The target is a TonB-dependent receptor from Capnocytophaga: MFVQCKDVNARERDACFYDFFSQYIKQSILKSPYKELEGEATLLFSVEKDGSVALVRCVASSLYIRKEVQRTMDQFPKLIPAQQWGKPVRYFYRCRIRLN

The starting nanobody, numbered sequentially along its chain, is: EVQLLESGGGLVQPGGSLRLSCAASGRTFSINLMGWFRQAPGKGREFVATIGVEVDYTYYGDSVKGRFTISRDNSKNTAYLQMNSLRAEDTAVYYCAASTSDRYSGLSEDDYDYWGQGTQVTVSS

Computed backbone of the complex, before any changes:
């Protein structure tokens, strides 16, 4: 979970997470040497017990988008891990992003 | 829609083994996670085990770790729970569950949107 989303009510946390995640990916891709990256990607990733982010799979509309997603995820900052029974747990996300 | 049907329950002596099956039908391509929960009389539902469909992921409740093994056959859309070294406290109705959510840990009942009817497991002398 992003720090920015921790005080949002439970009904809105998923949308908050998606918005911050999508923005992070888009901003990272804008720094890419590959110009005009338009398309979409579906990412399956985890937030680990220590908050580290790991990409499991990326299905993207182009190879360049897939490469930039991989680079961005490899450098992704730690997040707040999910909790279950008072302890941190691994949590999986599937997110679709559109790049225009 | 997804439908889940459990089988393999029964009566077994302490120390024995059973294998539960959960066959999924319907929109099975949307399933991300399958799991097992159990409920003993007068108690709440307890997490037993979960397995990922698209991810290499299994997780076991502390009370069953080392004794139970969850597995899945993608070609049959079926999850299995191999239960070894059974004890009296394992007596419960065992429920299969499936998640189609885009976000999950698999450890909470709230992660699962489809449930089977349950199958009874009784461990008694």
């Amino acid at each position: 979970m992003f720090v920015q989303c921790k005080d949002v009510n439970a009904r809105e946390r998923d949308a908050c997470f998606y918005d911050f995640f999508s923005q992070y990916i888009k901003q990272s891709i804008l720094k890419s040497p590959y110009k005009e990256l338009e398309g979409e990607a579906t990412l399956l990733f985890s937030v680990e017990k220590d908050g580290s982010v790991a990409l499991v799979r990326c299905v993207a509309s182009s190879l360049y988008i897939r490469k930039e997603v991989q680079r961005t995820m490899d450098q992704f900052p730690k997040l707040i891990p999910a909790q279950q029974w008072g302890k941190p747990v691994r949590y999986f996300y599937r997110c679709r992003i559109r790049l225009n | 829609e997804v439908q889940l049907l459990e089988s393999g329950g029964g009566l077994v002596q302490p120390g024995g083994s059973l294998r539960l099956s959960c066959a999924a039908s319907g929109r099975t391509f949307s399933i991300n996670l399958m799991g097992w929960f159990r409920q003993a009389p007068g108690k709440g539902r307890e997490f037993v085990a979960t397995i990922g469909v698209e991810v290499d992921y299994t997780y076991y409740g502390d009370s069953v770790k080392g004794r139970f093994t969850i597995s899945r056959d993608n070609s049959k859309n079926t999850a299995y729970l191999q239960m070894n070294s059974l004890r009296a406290e394992d007596t419960a109705v065992y429920y299969c569950a499936a998640s189609t959510s885009d976000r999950y840990s698999g450890l909470s009942e709230d992660d699962y949107d489809y449930w089977g009817q349950g199958t009874q497991v009784t461990v008694s002398s």

All structures and binding effects here are predictions from computer-modelled interfaces, not measurements.

The first candidate carries Val55Leu in CDR2 and Leu107Pro in CDR3, and is predicted to bind far more weakly. In the parent sequence, Val55 rests against target Leu44, Val56 and Phe92, while Leu107 meets target Gln84, Trp85 and Val89. Proline may distort CDR3, but the candidate yields no reliable complex to check.

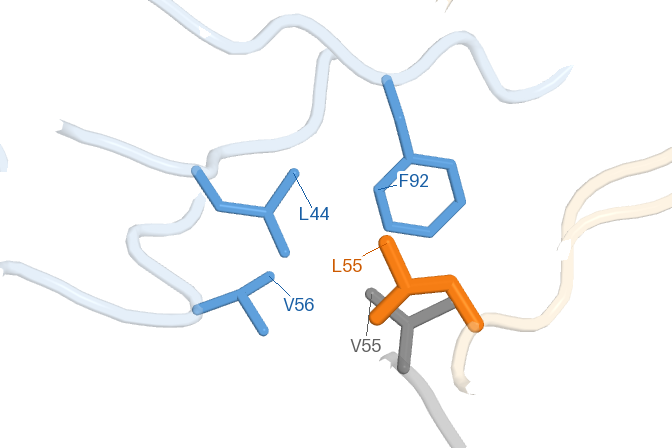
Val55Leu beside target Leu44, Val56 and Phe92, with the old side chain gray, the new one orange and target residues blue. Here and below, any dashes link polar atoms that lie close in one sampled model; only those that persist from model to model count as bonds in the text.

For Glu54Tyr in CDR2 with Tyr104Met in CDR3, the predicted effect is strongly negative. Glu54 originally forms salt bridges with target Arg57 and Arg94, and Tyr104 lies against target Phe92, their backbones hydrogen-bonded. The new arrangement is uncertain, and losing either the charge or the ring could be responsible.

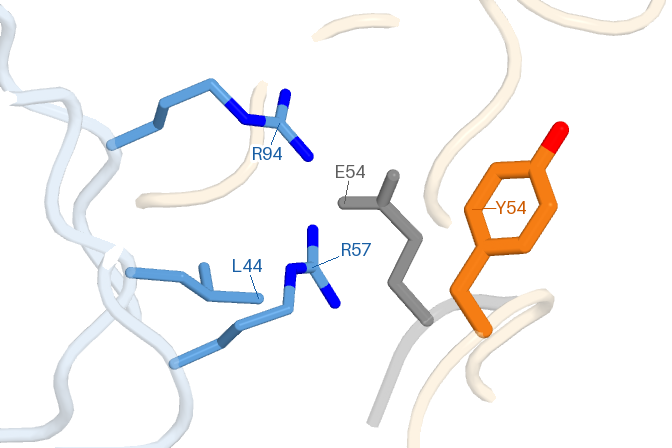
Glu54Tyr overlaid on the parent complex, near target Leu44, Arg57 and Arg94.

Pairing Tyr57Arg in CDR2 with Tyr104Phe also gives much weaker predicted binding. Both tyrosines contact target Phe92. Phenylalanine keeps a ring there, whereas arginine brings charge to a hydrophobic contact, making it the likelier culprit, though no dependable model confirms this.

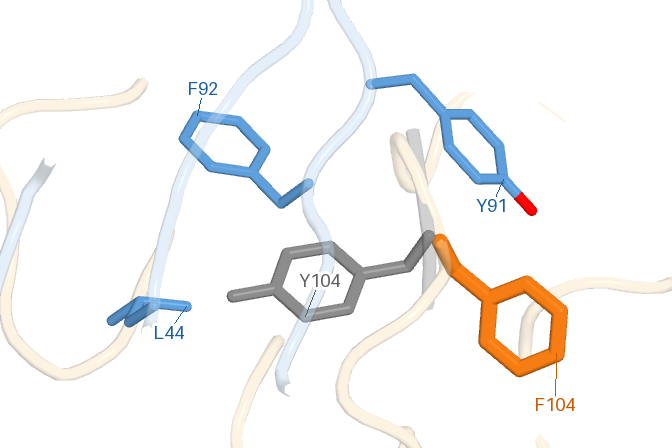
Tyr104Phe overlaid on the parent complex, near target Leu44, Tyr91 and Phe92.

The candidate with Tyr104Met and Ser105Thr is predicted to bind far more weakly. It replaces the ring beside target Phe92 with a flexible chain and adds a methyl group where Ser105 meets target Tyr91. Either might spoil the fit of CDR3, whose new placement is unclear.

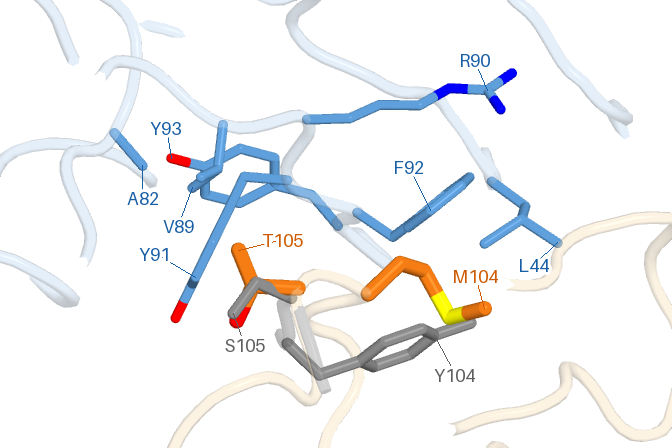
Tyr104Met and Ser105Thr superimposed on the parent complex, with target Tyr91, Phe92 and their neighbours.

With Val55Leu and Tyr104Phe together, the nanobody is predicted to bind more tightly, and this becomes the parent sequence. Phe104 keeps both the packing and the backbone hydrogen bond with target Phe92, so the hydroxyl appears dispensable. Leu55 also contacts that ring but gives up target Leu44 and Val56. Elsewhere, framework Phe47 loses target Trp85, and Glu54 loses its salt bridge to target Arg94. These contacts do not explain the gain, and neither edit can be credited alone. Both appeared in earlier losing pairs, which casts suspicion on their partners there, Leu107Pro and Tyr57Arg.

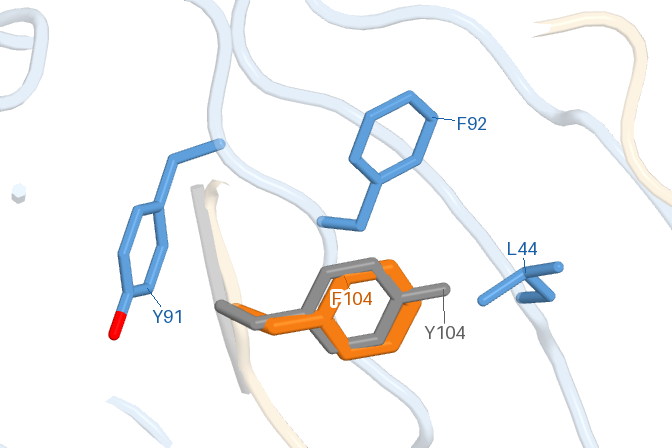
Tyr104Phe with target Leu44, Tyr91 and Phe92.

On this background, Tyr59Leu in CDR2 plus Ser105Lys has a large negative predicted effect. Tyr59 has no persistent target contact, although it could support the binder's own loops. Lysine may be too long for the place Ser105 occupies against target Tyr91, but the complex is too uncertain to tell.

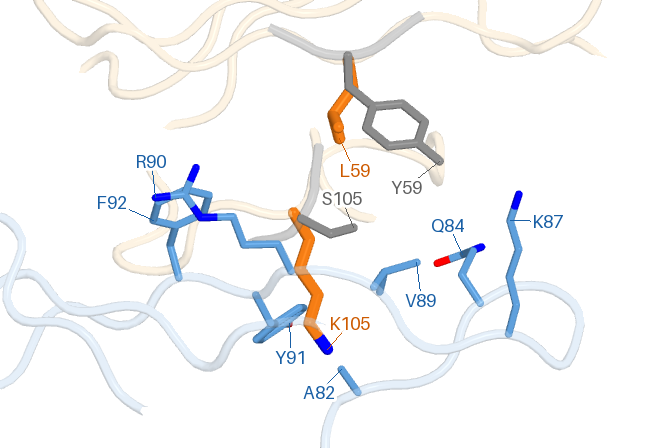
Ser105Lys and Tyr59Leu overlaid on the parent complex, near target residues including Gln84, Val89 and Tyr91.

Glu54Ile with Ser105Thr is predicted to bind much more weakly. Glu54 now has a hydrogen bond to target Arg57 that involves backbone, and its charge probably still suits that basic neighbourhood. No trustworthy structure emerges. Ser105Thr has now featured in different losing pairs, suggesting limited room beside target Tyr91 without proving it.

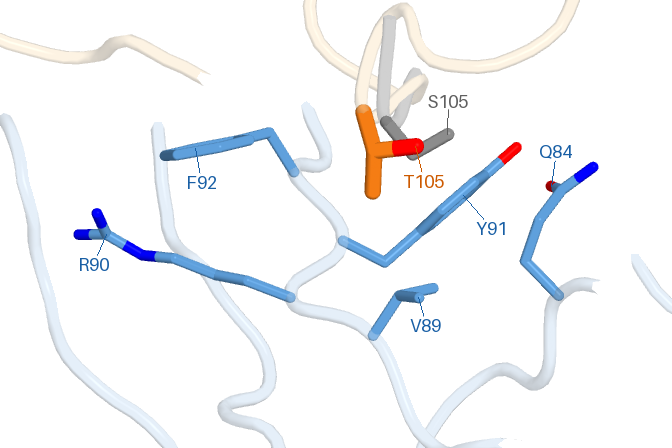
Ser105Thr placed in the parent complex, near target Gln84, Val89, Arg90, Tyr91 and Phe92.

Combining Tyr59Arg and Leu107Lys makes predicted binding far weaker. In the parent sequence, Leu107 makes a hydrophobic contact with target Val89. Both edits add positive charge near target Lys87 and Arg90, so repulsion is plausible, although the candidate cannot be positioned reliably.

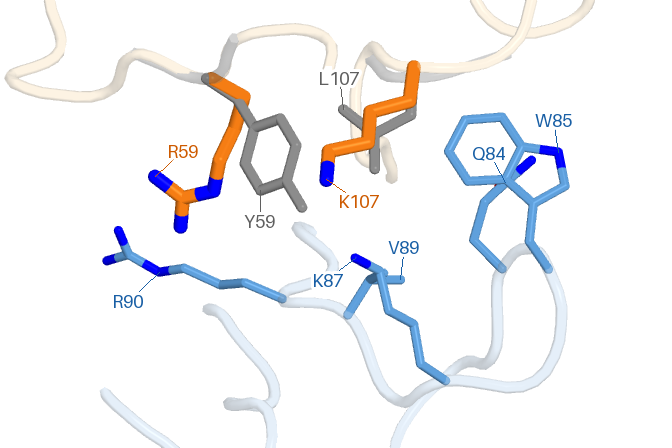
Leu107Lys and Tyr59Arg overlaid on the parent complex, near target Gln84, Trp85, Lys87, Val89 and Arg90.

The CDR3 edits Ser101Asn and Phe104Leu have a strongly negative predicted effect. Ser101 only grazes target Arg94, while Phe104 sits against target Phe92. Leucine preserves hydrophobicity but lacks a flat aromatic face, so shape may matter here. With no settled geometry, a cost from Asn101 remains possible too.

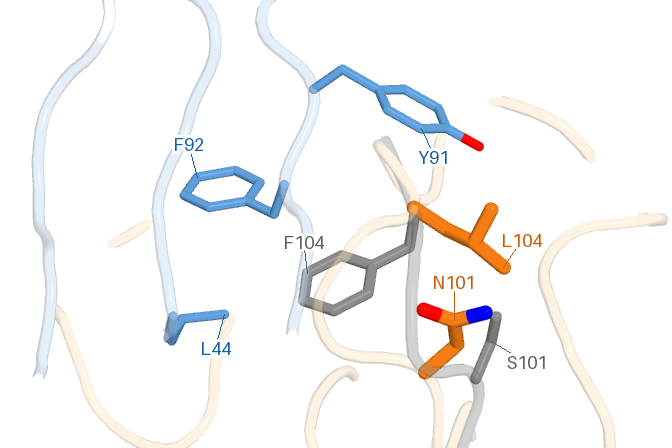
Phe104Leu and Ser101Asn superimposed on the parent complex, with target Leu44, Tyr91 and Phe92.

A candidate bearing Asn32Ser in CDR1 and Leu55Ser is predicted to bind far more weakly. Asn32 hydrogen-bonds to target Arg94, and Leu55 leans on target Phe92. Serine may be too short for the former role and too small and polar for the latter, though the new contacts are unresolved.

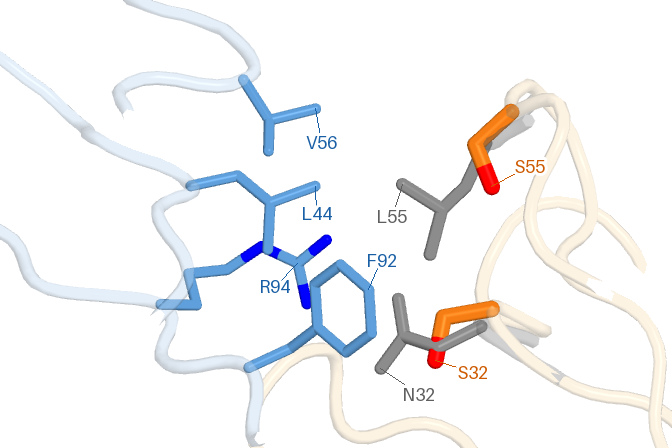
Leu55Ser and Asn32Ser overlaid on the parent complex, near target Leu44, Val56, Phe92 and Arg94.

For Leu55Ile with Arg103Lys in CDR3, the predicted effect is negative, though less severe. Ile55 keeps target Phe92 and recovers target Leu44 and Val56. Lys103 retains arginine's contacts with target Asp14, Tyr91 and Tyr93, including the salt bridge to the aspartate, and Ser105 gains a hydrogen bond to target Gln84. Nothing here accounts for the loss, which shows that extra contacts need not mean tighter predicted binding.

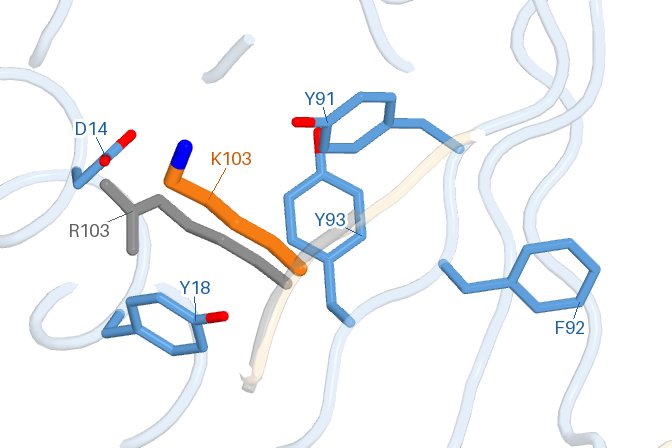
Arg103Lys with target Asp14, Tyr18, Tyr91, Phe92 and Tyr93.

Tyr57Lys together with Asp111His in CDR3 is predicted to bind much more weakly. Tyr57 supplies a ring against target Phe92, whereas Asp111 merely brushes target Tyr91. There is no credible complex to inspect, but the result echoes the earlier pair that put a positive charge at binder position 57.

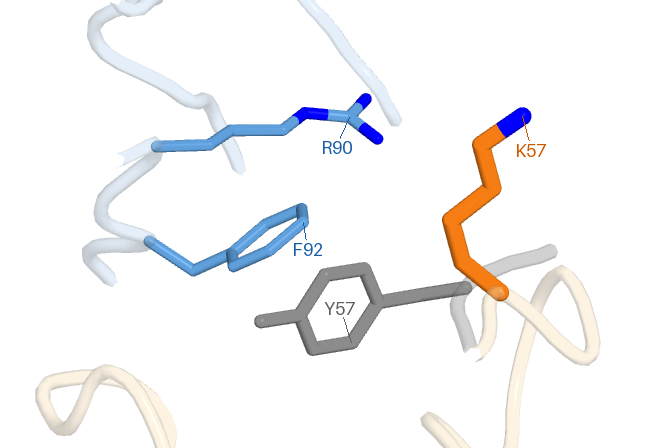
Tyr57Lys placed in the parent complex, beside target Arg90 and Phe92.

Introducing Asn32Ile alongside Asp102Ile in CDR3 has a large negative predicted effect. Ile32 cannot make asparagine's hydrogen bond to target Arg94 and only skims that residue and target Leu44 and Arg57. Ile102 keeps the backbone pairing with target Arg94 but loses the packing against it, along with a backbone hydrogen bond to target Tyr18. Ser105 gains a hydrogen bond to target Gln84, evidently not enough to compensate. Branched hydrophobic groups seem poorly suited to the surroundings of target Arg94.

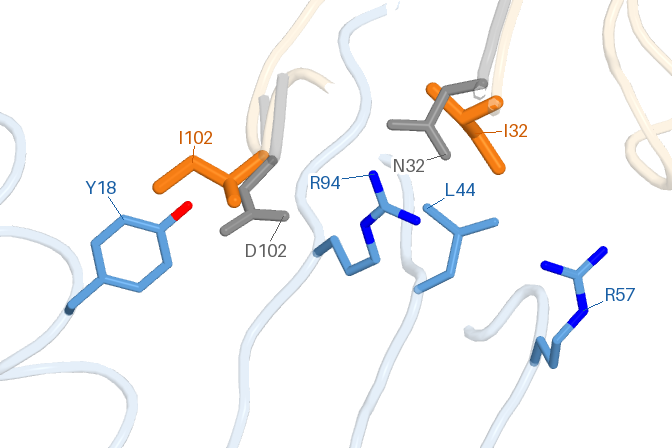
Asp102Ile and Asn32Ile with target Tyr18, Leu44, Arg57 and Arg94.

With Tyr57Arg and Ser101Gly, the nanobody is predicted to bind far more weakly. Ser101 has only a marginal contact with target Arg94, though glycine could loosen the loop. The binding geometry is uncertain, but replacing the Tyr57 ring beside target Phe92 with a cation, close to target Arg90, is a recurring suspect.

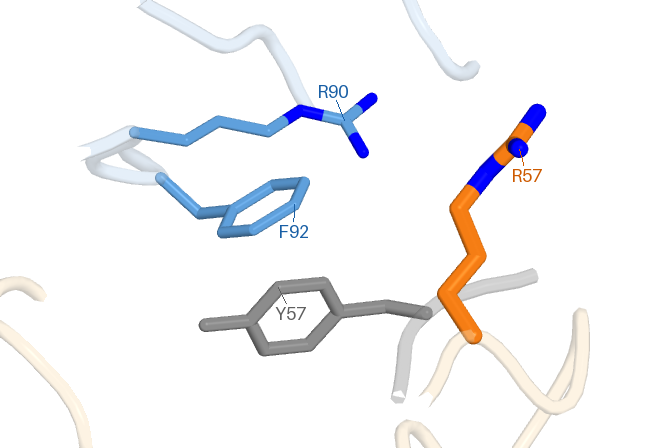
Tyr57Arg overlaid on the parent complex, beside target Arg90 and Phe92.

Asp102Gly with Arg103Ala has a positive predicted effect, and both edits enter the parent sequence. Gly102 gives up side-chain packing against target Arg94 while preserving the backbone hydrogen bonds with that residue and target Tyr18. Ala103 loses the salt bridge to target Asp14, yet still contacts target Asp14, Tyr91 and Tyr93 and now reaches target Tyr18. Framework Phe47 also regains target Trp85. Smaller residues may let CDR3 settle closer against the target's strand and helix, although the contributions of the edits cannot be separated.

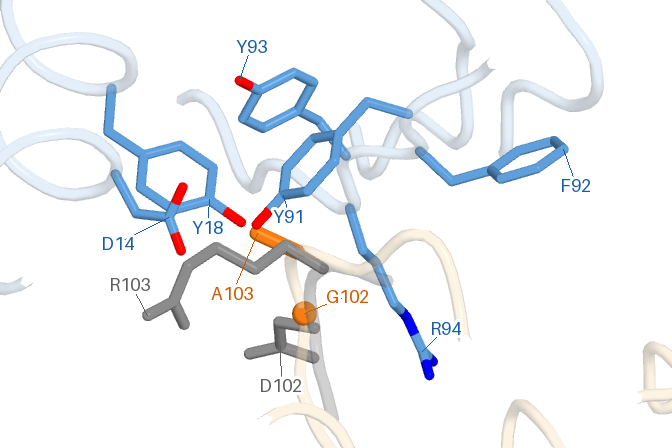
Arg103Ala and Asp102Gly with target Asp14, Tyr18, Tyr91, Phe92, Tyr93 and Arg94.

Phe104Ile plus Leu107Arg is predicted to bind far more weakly than this new parent sequence. Isoleucine removes the ring beside target Phe92, and arginine puts a charge where Leu107 nestles against target Gln84, Trp85 and Val89. No reliable structure results, but both changes resemble those in earlier losing pairs.

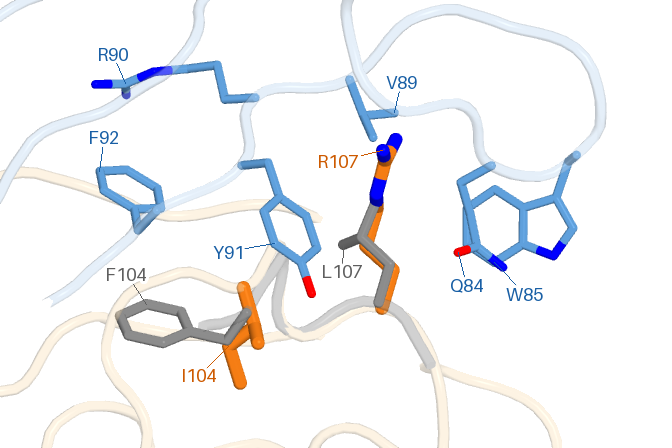
Phe104Ile and Leu107Arg superimposed on the parent complex, near target residues including Gln84, Trp85, Val89 and Phe92.

The best design carries Val55Leu, Asp102Gly, Arg103Ala and Tyr104Phe, has a confidently modelled interface, and is predicted to bind far more tightly than the starting nanobody: EVQLLESGGGLVQPGGSLRLSCAASGRTFSINLMGWFRQAPGKGREFVATIGVELDYTYYGDSVKGRFTISRDNSKNTAYLQMNSLRAEDTAVYYCAASTSGAFSGLSEDDYDYWGQGTQVTVSS

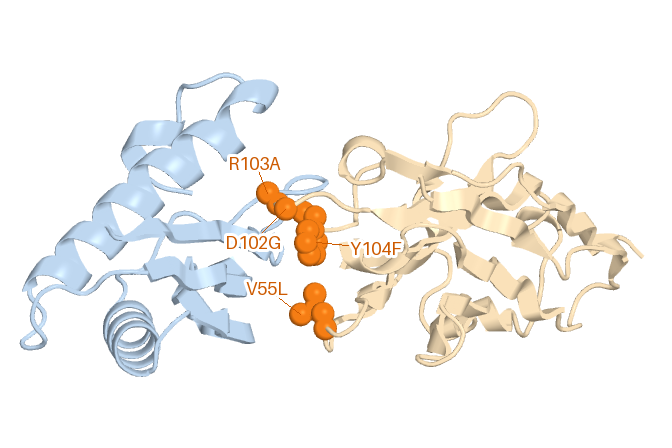
The whole final complex, with the target pale blue, the binder pale orange and side chains that differ from the start shown as orange spheres.

Against this target, the predictions favor a CDR3 that runs along the strand from Tyr91 to Arg94, with binder positions 102 and 104 pairing backbone to backbone with target Arg94 and Phe92. Glycine at 102 and alanine at 103 suit this arrangement together, and a salt bridge to target Asp14 appears unnecessary. They also favor a hydrophobic cluster around target Phe92, built from binder Leu55, Tyr57 and an aromatic residue at 104. The remaining contacts come from a small Ser105 against target Tyr91, a hydrophobic Leu107 on the target loop bearing Gln84, Trp85 and Val89, Phe47 against target Trp85, and Glu54 near target Arg57.

The predictions disfavor positive charge at binder positions 57 and 107, proline at 107, nonaromatic residues at 104, larger residues at 105, and isoleucines at 32 and 102. Since every edit was tested with a partner, these preferences are inferred from pairs, and those that recur across different pairs deserve the most weight.